Designing a minibinder against an Actinomycetota DUF4031 protein

One arginine stands out on this DUF4031 domain-containing protein from Actinomycetota: the starting 67-residue minibinder both pairs with its charge and surrounds it with aliphatic and aromatic side chains. More arginines, several histidines and a hydrophobic patch fill out the site.

Target sequence: MLLIDRPIFHRDGRRFAHLISDLSLDELHDGARRLGLDRSFHRDHYDIPEEYVGEVLAAGVHQVDPREIVHALRRAGLRASRLQR

Starting binder: SNAKARGNASQEVMDDLVDINEILIDDGTITSVADIRYYVDFWADLYGLSEKQQRELEAIVRERLAQ

Modelled complex:
Amino acid sequence: MLLIDRPIFHRDGRRFAHLISDLSLDELHDGARRLGLDRSFHRDHYDIPEEYVGEVLAAGVHQVDPREIVHALRRAGLRASRLQR
Amino acid sequence: SNAKARGNASQEVMDDLVDINEILIDDGTITSVADIRYYVDFWADLYGLSEKQQRELEAIVRERLAQ
Repeated sequence: MLLIDRPIFHRDGRRFAHLISDLSLDELHDGARRLGLDRSFHRDHYDIPEEYVGEVLAAGVHQVDPREIVHALRRAGLRASRLQR
Repeated sequence: SNAKARGNASQEVMDDLVDINEILIDDGTITSVADIRYYVDFWADLYGLSEKQQRELEAIVRERLAQ
């Protein structure tokens, strides 16, 4: 399942959200391609500009809190917490 | 007891916030101490961190940024 948080993160005067998969990077990249995203991949997520979040939600991507993003990544084995090591 | 009601963020919340801030370091959202303070203040308000927990989170994120 593709998950997105809220566009509350800002860099260089722009706001963005994080798009992730709770399953695999293959699902994430396939979903990003269908959504017309060609860049902004960082290890385990895509950065979604604030102005595009509405379109991503309209495509059926589930919106979650930032804590749920890290929970999903851990369950999928896509990110290990340093505190868990 | 008053301790559970006040500063009621769990260790799970604190661990989650460390990982959230590490994501922000990894993607270049956090690049300075000012960025750390901005997001730590935001998380403290959103998740109800005590002043001690806020200081702990800031210290951890500063250490991670320095790596």

The structures and binding changes described here come from a computer model's assessment of each variant, not from measurement. Each round makes two swaps in the incumbent, the best binder so far, and only an improvement is carried forward.

1. Asp27Ala and Tyr39Met alter two interface residues. Asp27 forms a salt bridge with target Arg11 and hydrogen bonds with His18 and His45, while Tyr39 rests on target Phe9 and bonds to the His10 backbone. The pair is predicted to be deleterious. No reliable binding arrangement emerges, plausibly because neither replacement can reproduce those side-chain hydrogen bonds.

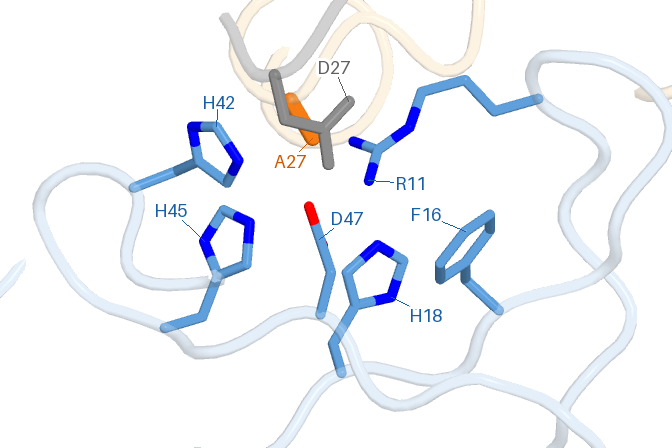
Asp27Ala, with the old side chain gray, the new one orange, and target residues including Arg11, His18 and His45 blue. Throughout, dashed lines are the polar contacts of just the one model drawn; a bond that most other predictions lack is treated as absent in the text.

2. Leu49Val, in a loop, and Val61Leu, in helix 3, change residues with no consistent target contact. The modelled interaction gets weaker, and the binder's placement becomes uncertain. Interface contacts do not explain this; disturbed packing within the binder might.

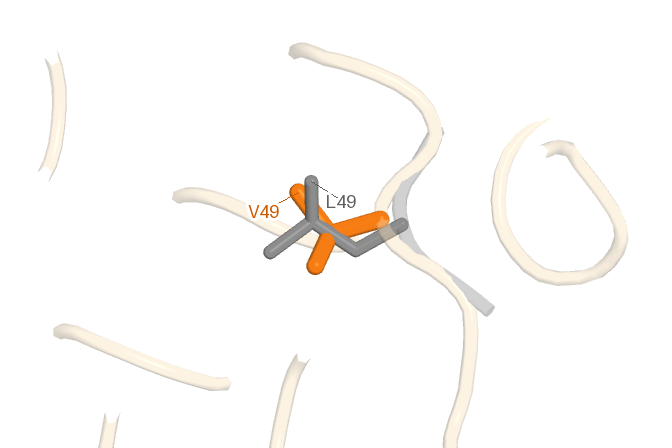
Leu49Val overlaid on the earlier pose, with no target residue close enough to draw.

3. Val18Leu changes a residue off the interface, and Glu22Val replaces the salt-bridge partner of target Arg82. This variant is predicted to bind more weakly and has no dependable pose. Losing an acid beside a basic loop may contribute.

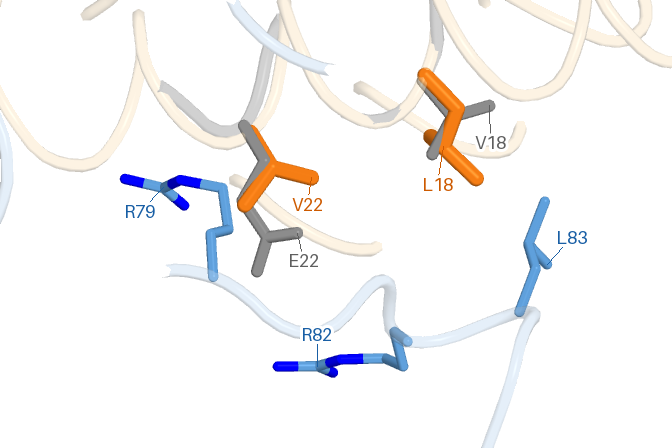
Glu22Val and Val18Leu overlaid on the earlier pose, with target Arg79, Arg82 and Leu83.

4. Asp15His replaces an acid lying against target Leu83, while Gln67Ala alters the binder's last residue, which has no regular target partner. The predicted effect is deleterious, leaving the new contacts unresolved. Reduced negative charge may suit this arginine-rich surface poorly.

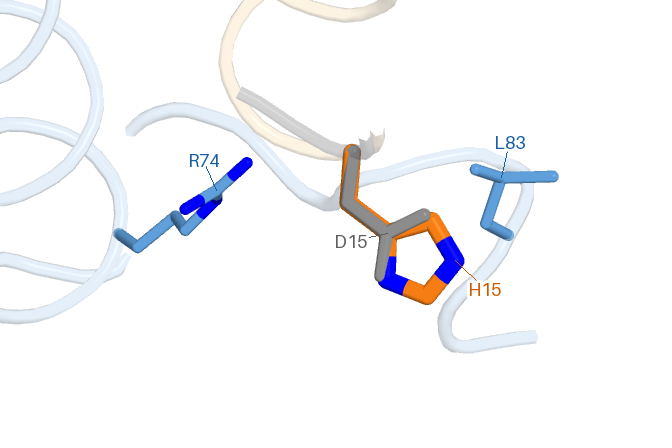
Asp15His overlaid on the earlier pose, beside target Arg74 and Leu83.

5. Val13Lys and Tyr47Arg replace two residues that press against target Arg67. The modelled interaction gets much weaker, with no clear docking geometry. A likely reason is that two positive charges now crowd an arginine that previously had uncharged packing partners there.

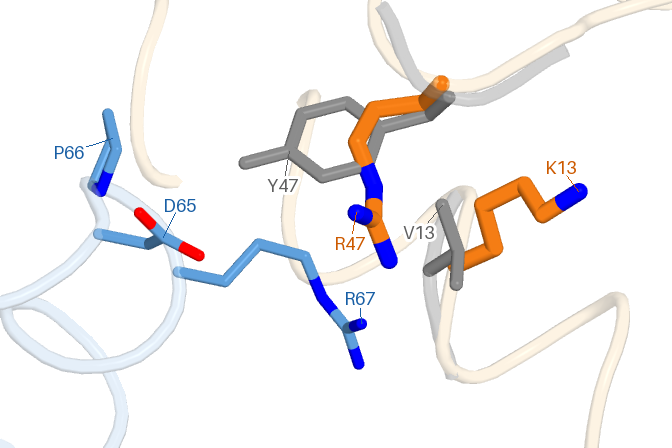
Val13Lys and Tyr47Arg overlaid on the earlier pose, near target Asp65, Pro66 and Arg67.

6. Ile20Met changes a residue nestled against target Pro66, Arg67 and Val70, and Thr29Asp changes one hydrogen-bonded to target Arg11. Weaker binding is predicted, and the complex is poorly defined. Flexible methionine may fit less well than branched isoleucine, although either swap could be responsible.

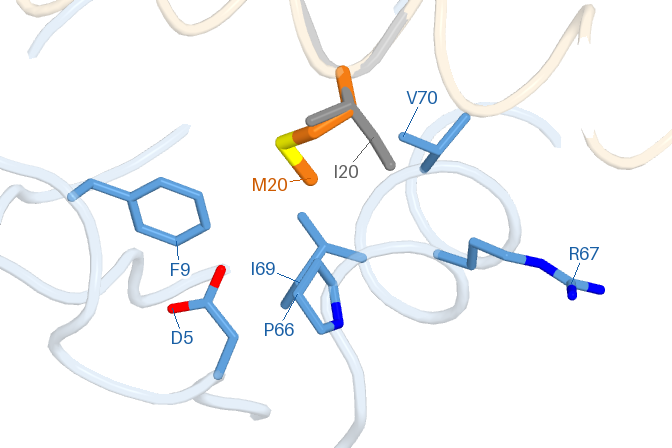
Ile20Met among target Phe9, Pro66, Arg67 and Val70.

7. Asn21Ser and Ala44Gly affect helical positions that make no lasting contact with the target. Together they are predicted to be strongly deleterious. The model cannot place the binder reliably, and the old contacts offer no explanation. Glycine generally destabilizes helices, so helix 2 may suffer.

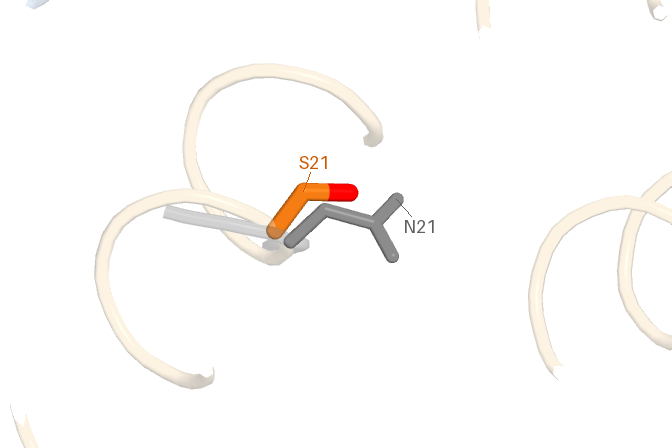
Asn21Ser overlaid on the earlier pose, with no target residue within drawing range.

8. Val18Ile revisits a noncontacting position, while Ile23Leu reshapes a side chain lying against target Arg79. The modelled interaction weakens and the pose is uncertain. Both swaps preserve hydrophobicity, which suggests that shape matters at one or both positions.

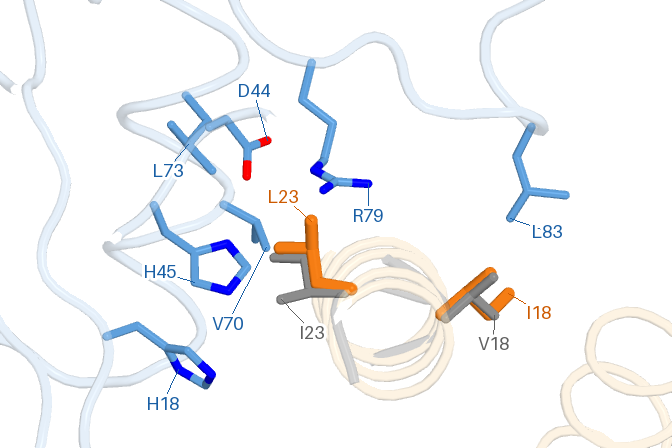
Ile23Leu and Val18Ile overlaid on the earlier pose, with target His18, His45 and Arg79.

9. Asp15Ile and Asp16Tyr replace neighboring acids. Asp15 touches target Leu83, whereas Asp16 forms salt bridges with target Arg67 and Arg74 and a hydrogen bond with His71. The variant is predicted to bind more weakly. Its contacts cannot be assigned, but tyrosine's inability to form those salt bridges is a plausible cause.

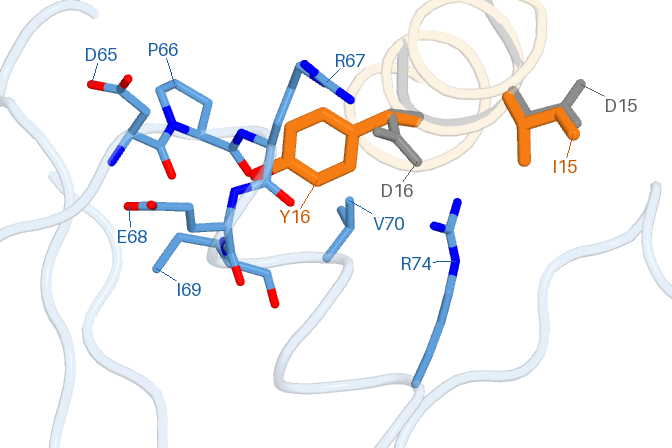
Asp15Ile and Asp16Tyr overlaid on the earlier pose, near target Arg67, Val70 and Arg74.

10. Gly28Asp changes a loop residue that grazes target Arg11, and Arg64Trp replaces a positive side chain lying against target Arg82. The modelled interaction gets much stronger, and this variant becomes the incumbent. Asp28 still only brushes Arg11, and Trp64 has no persistent target contact. Elsewhere, binder Asp19 gains a hydrogen bond to the Arg82 backbone and Asp27 settles against target Asp47, while Arg11 loses its salt bridge to Asp27 and its hydrogen bond to Thr29. A more negative binder may better complement the basic site, but neither swap can be credited alone.

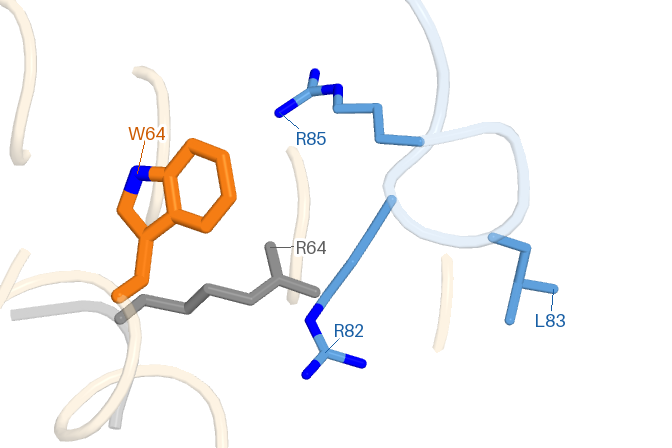
Arg64Trp with target Arg82, Leu83 and Arg85.

11. Tyr38Arg and Phe42Ser replace aromatic rings that cover target His10 and Ile8, respectively. Binding is predicted to be much weaker. Arg38 still meets His10, but Ser42 scarcely reaches Ile8, which binder Trp43 now contacts. Binder Asp27 also loses its packing against target His45 and Asp47. Lost aromatic surface and added positive charge are both plausible causes.

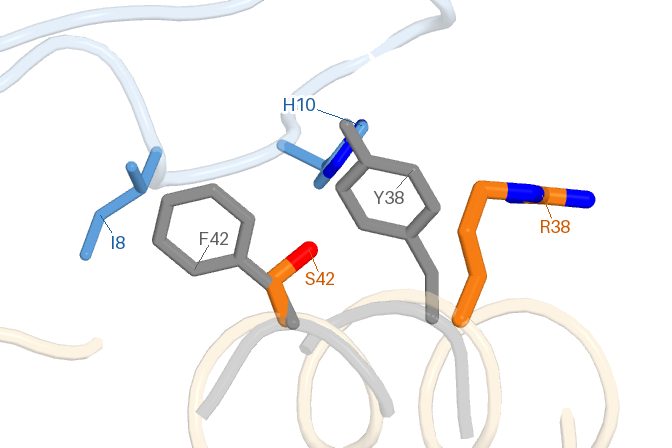
Tyr38Arg and Phe42Ser beside target Ile8 and His10, with the old binder overlaid on the new pose.

12. Asp19Glu and Asp26Glu lengthen two acids by one carbon each. Asp19 pairs with target Arg74 and contacts Val70 and the Arg82 backbone; Asp26 bridges target Arg43 and Arg79. The swaps are predicted to be strongly deleterious, and no trustworthy pose results. Since charge is unchanged, at least one position probably needs aspartate's shorter reach.

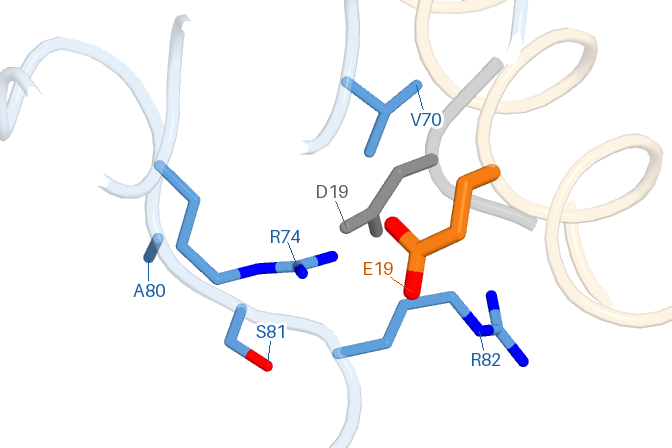
Asp19Glu with target Val70, Arg74, Ser81 and Arg82.

13. Glu22Trp replaces an acid now paired with target Arg79, and Leu24Val shortens a side chain touching target Phe9. The modelled interaction gets far weaker. Trp22 lies against target Arg82 and Val24 still reaches Phe9. Binder Asp19 and Thr29 gain hydrogen bonds, but Asp27 loses its packing against target His42, His45 and Asp47. That loosening and the missing salt bridge may outweigh the gains.

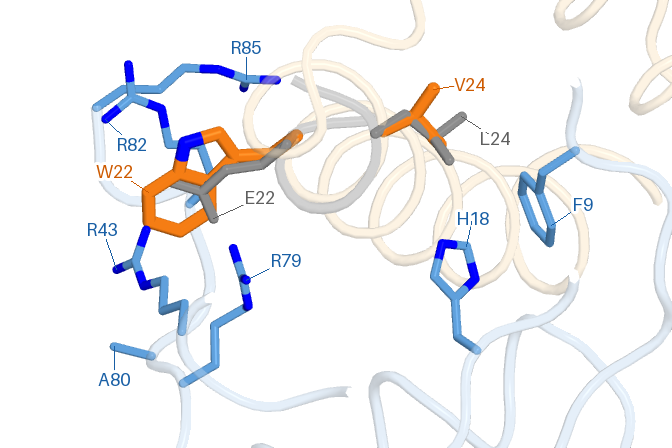
Glu22Trp and Leu24Val with target Phe9, Arg79 and Arg82.

14. Leu46Lys and Trp64Arg replace two hydrophobic residues without stable target contacts, the second swap restoring the original arginine. The variant is predicted to bind more tightly and becomes the incumbent. Lys46 lightly touches target Asp65, and Arg64 skims target Arg82. Binder Asp19 loses its bond to the Arg82 backbone, and Ile20 its contact with target Val70. These contacts explain little, though attraction between Lys46 and Asp65 may help. The result suggests that tryptophan is not essential to the gain in round 10.

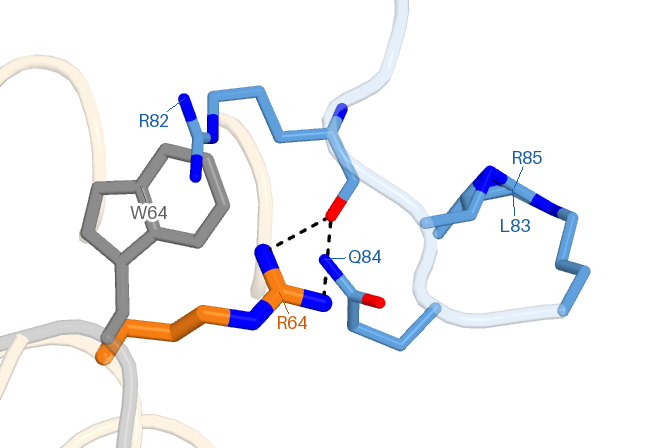
Trp64Arg with target Arg82, Leu83, Gln84 and Arg85.

15. Glu12Ala removes an acid at the fringe of target Arg67 and His71, while Asp15Glu extends one that now just reaches target Arg74. The pair is predicted to be neutral, so the incumbent stays. Ala12 grazes Arg67, Glu15 rests on target Leu83, and binder Glu22 gains a salt bridge with target Arg82. These peripheral positions may be tolerant, or the effects may cancel.

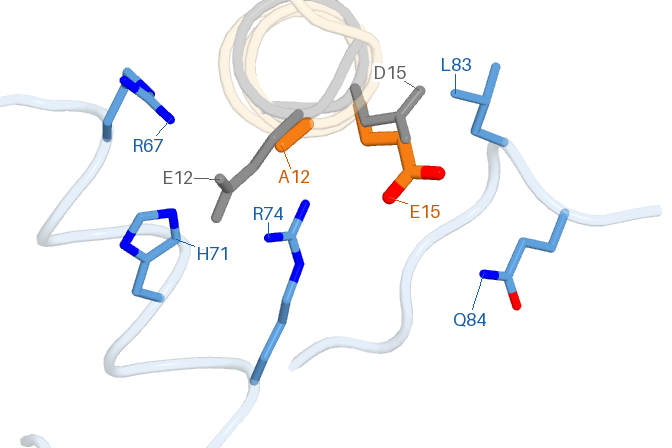
Glu12Ala and Asp15Glu with target Arg67, His71, Arg74 and Leu83.

16. Glu22Asp shortens an acid in marginal contact with target Arg79 and Arg82, and Lys46Leu removes the charge near target Asp65. Much weaker binding is predicted. Asp22 forms a salt bridge with Arg79, but Leu46 finds no regular partner and the binder shifts. Its Ile23 loses contact with target His18, and its Asp27 no longer packs against target Asp47. The shorter acid may pull the helix out of position, or the lysine may be missed.

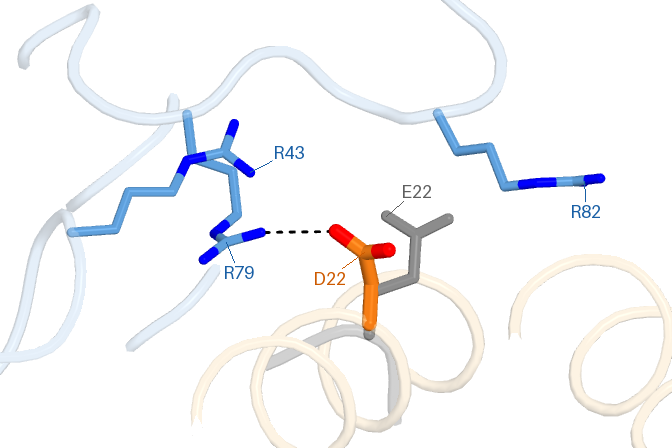
Glu22Asp with target Arg43, Arg79 and Arg82.

The best design is the incumbent from round 14. It differs from the start only by Gly28Asp and Leu46Lys and is predicted to bind much more tightly, with a confidently modelled interface.

Final binder: SNAKARGNASQEVMDDLVDINEILIDDDTITSVADIRYYVDFWADKYGLSEKQQRELEAIVRERLAQ

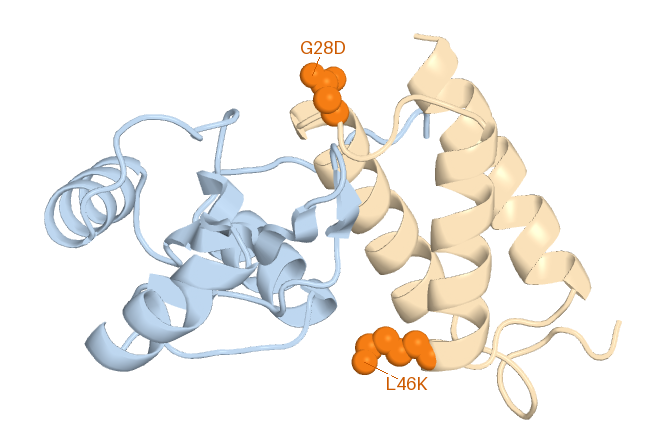
The final complex, with the target pale blue, the binder pale orange, and side chains that differ from the start as orange spheres.

The predictions favor a binder whose first helix presents short acids: Asp16 to target Arg67 and Arg74, Asp19 to Arg74, Asp26 to Arg43 and Arg79, and Asp27 to His18 and His45. Among these acids, binder Val13, Ile20, Ile23 and Leu24 supply aliphatic packing. Helix 2 contributes aromatic rings, with Tyr38, Tyr39, Phe42 and Trp43 covering target Ile8, Phe9, His10 and Pro66, and Tyr47 lying against Arg67. At the binder's rim, the favored combination is Asp28 near target Arg11 and Lys46 near target Asp65, with glutamate retained at position 22.

Because the swaps come in pairs, preferences at single positions remain inferences. With that caution, the predictions argue against placing positive charges beside target Arg67, removing or lengthening the central aspartates, replacing the aromatic rings, reshaping the aliphatic contacts, and putting glycine into helix 2.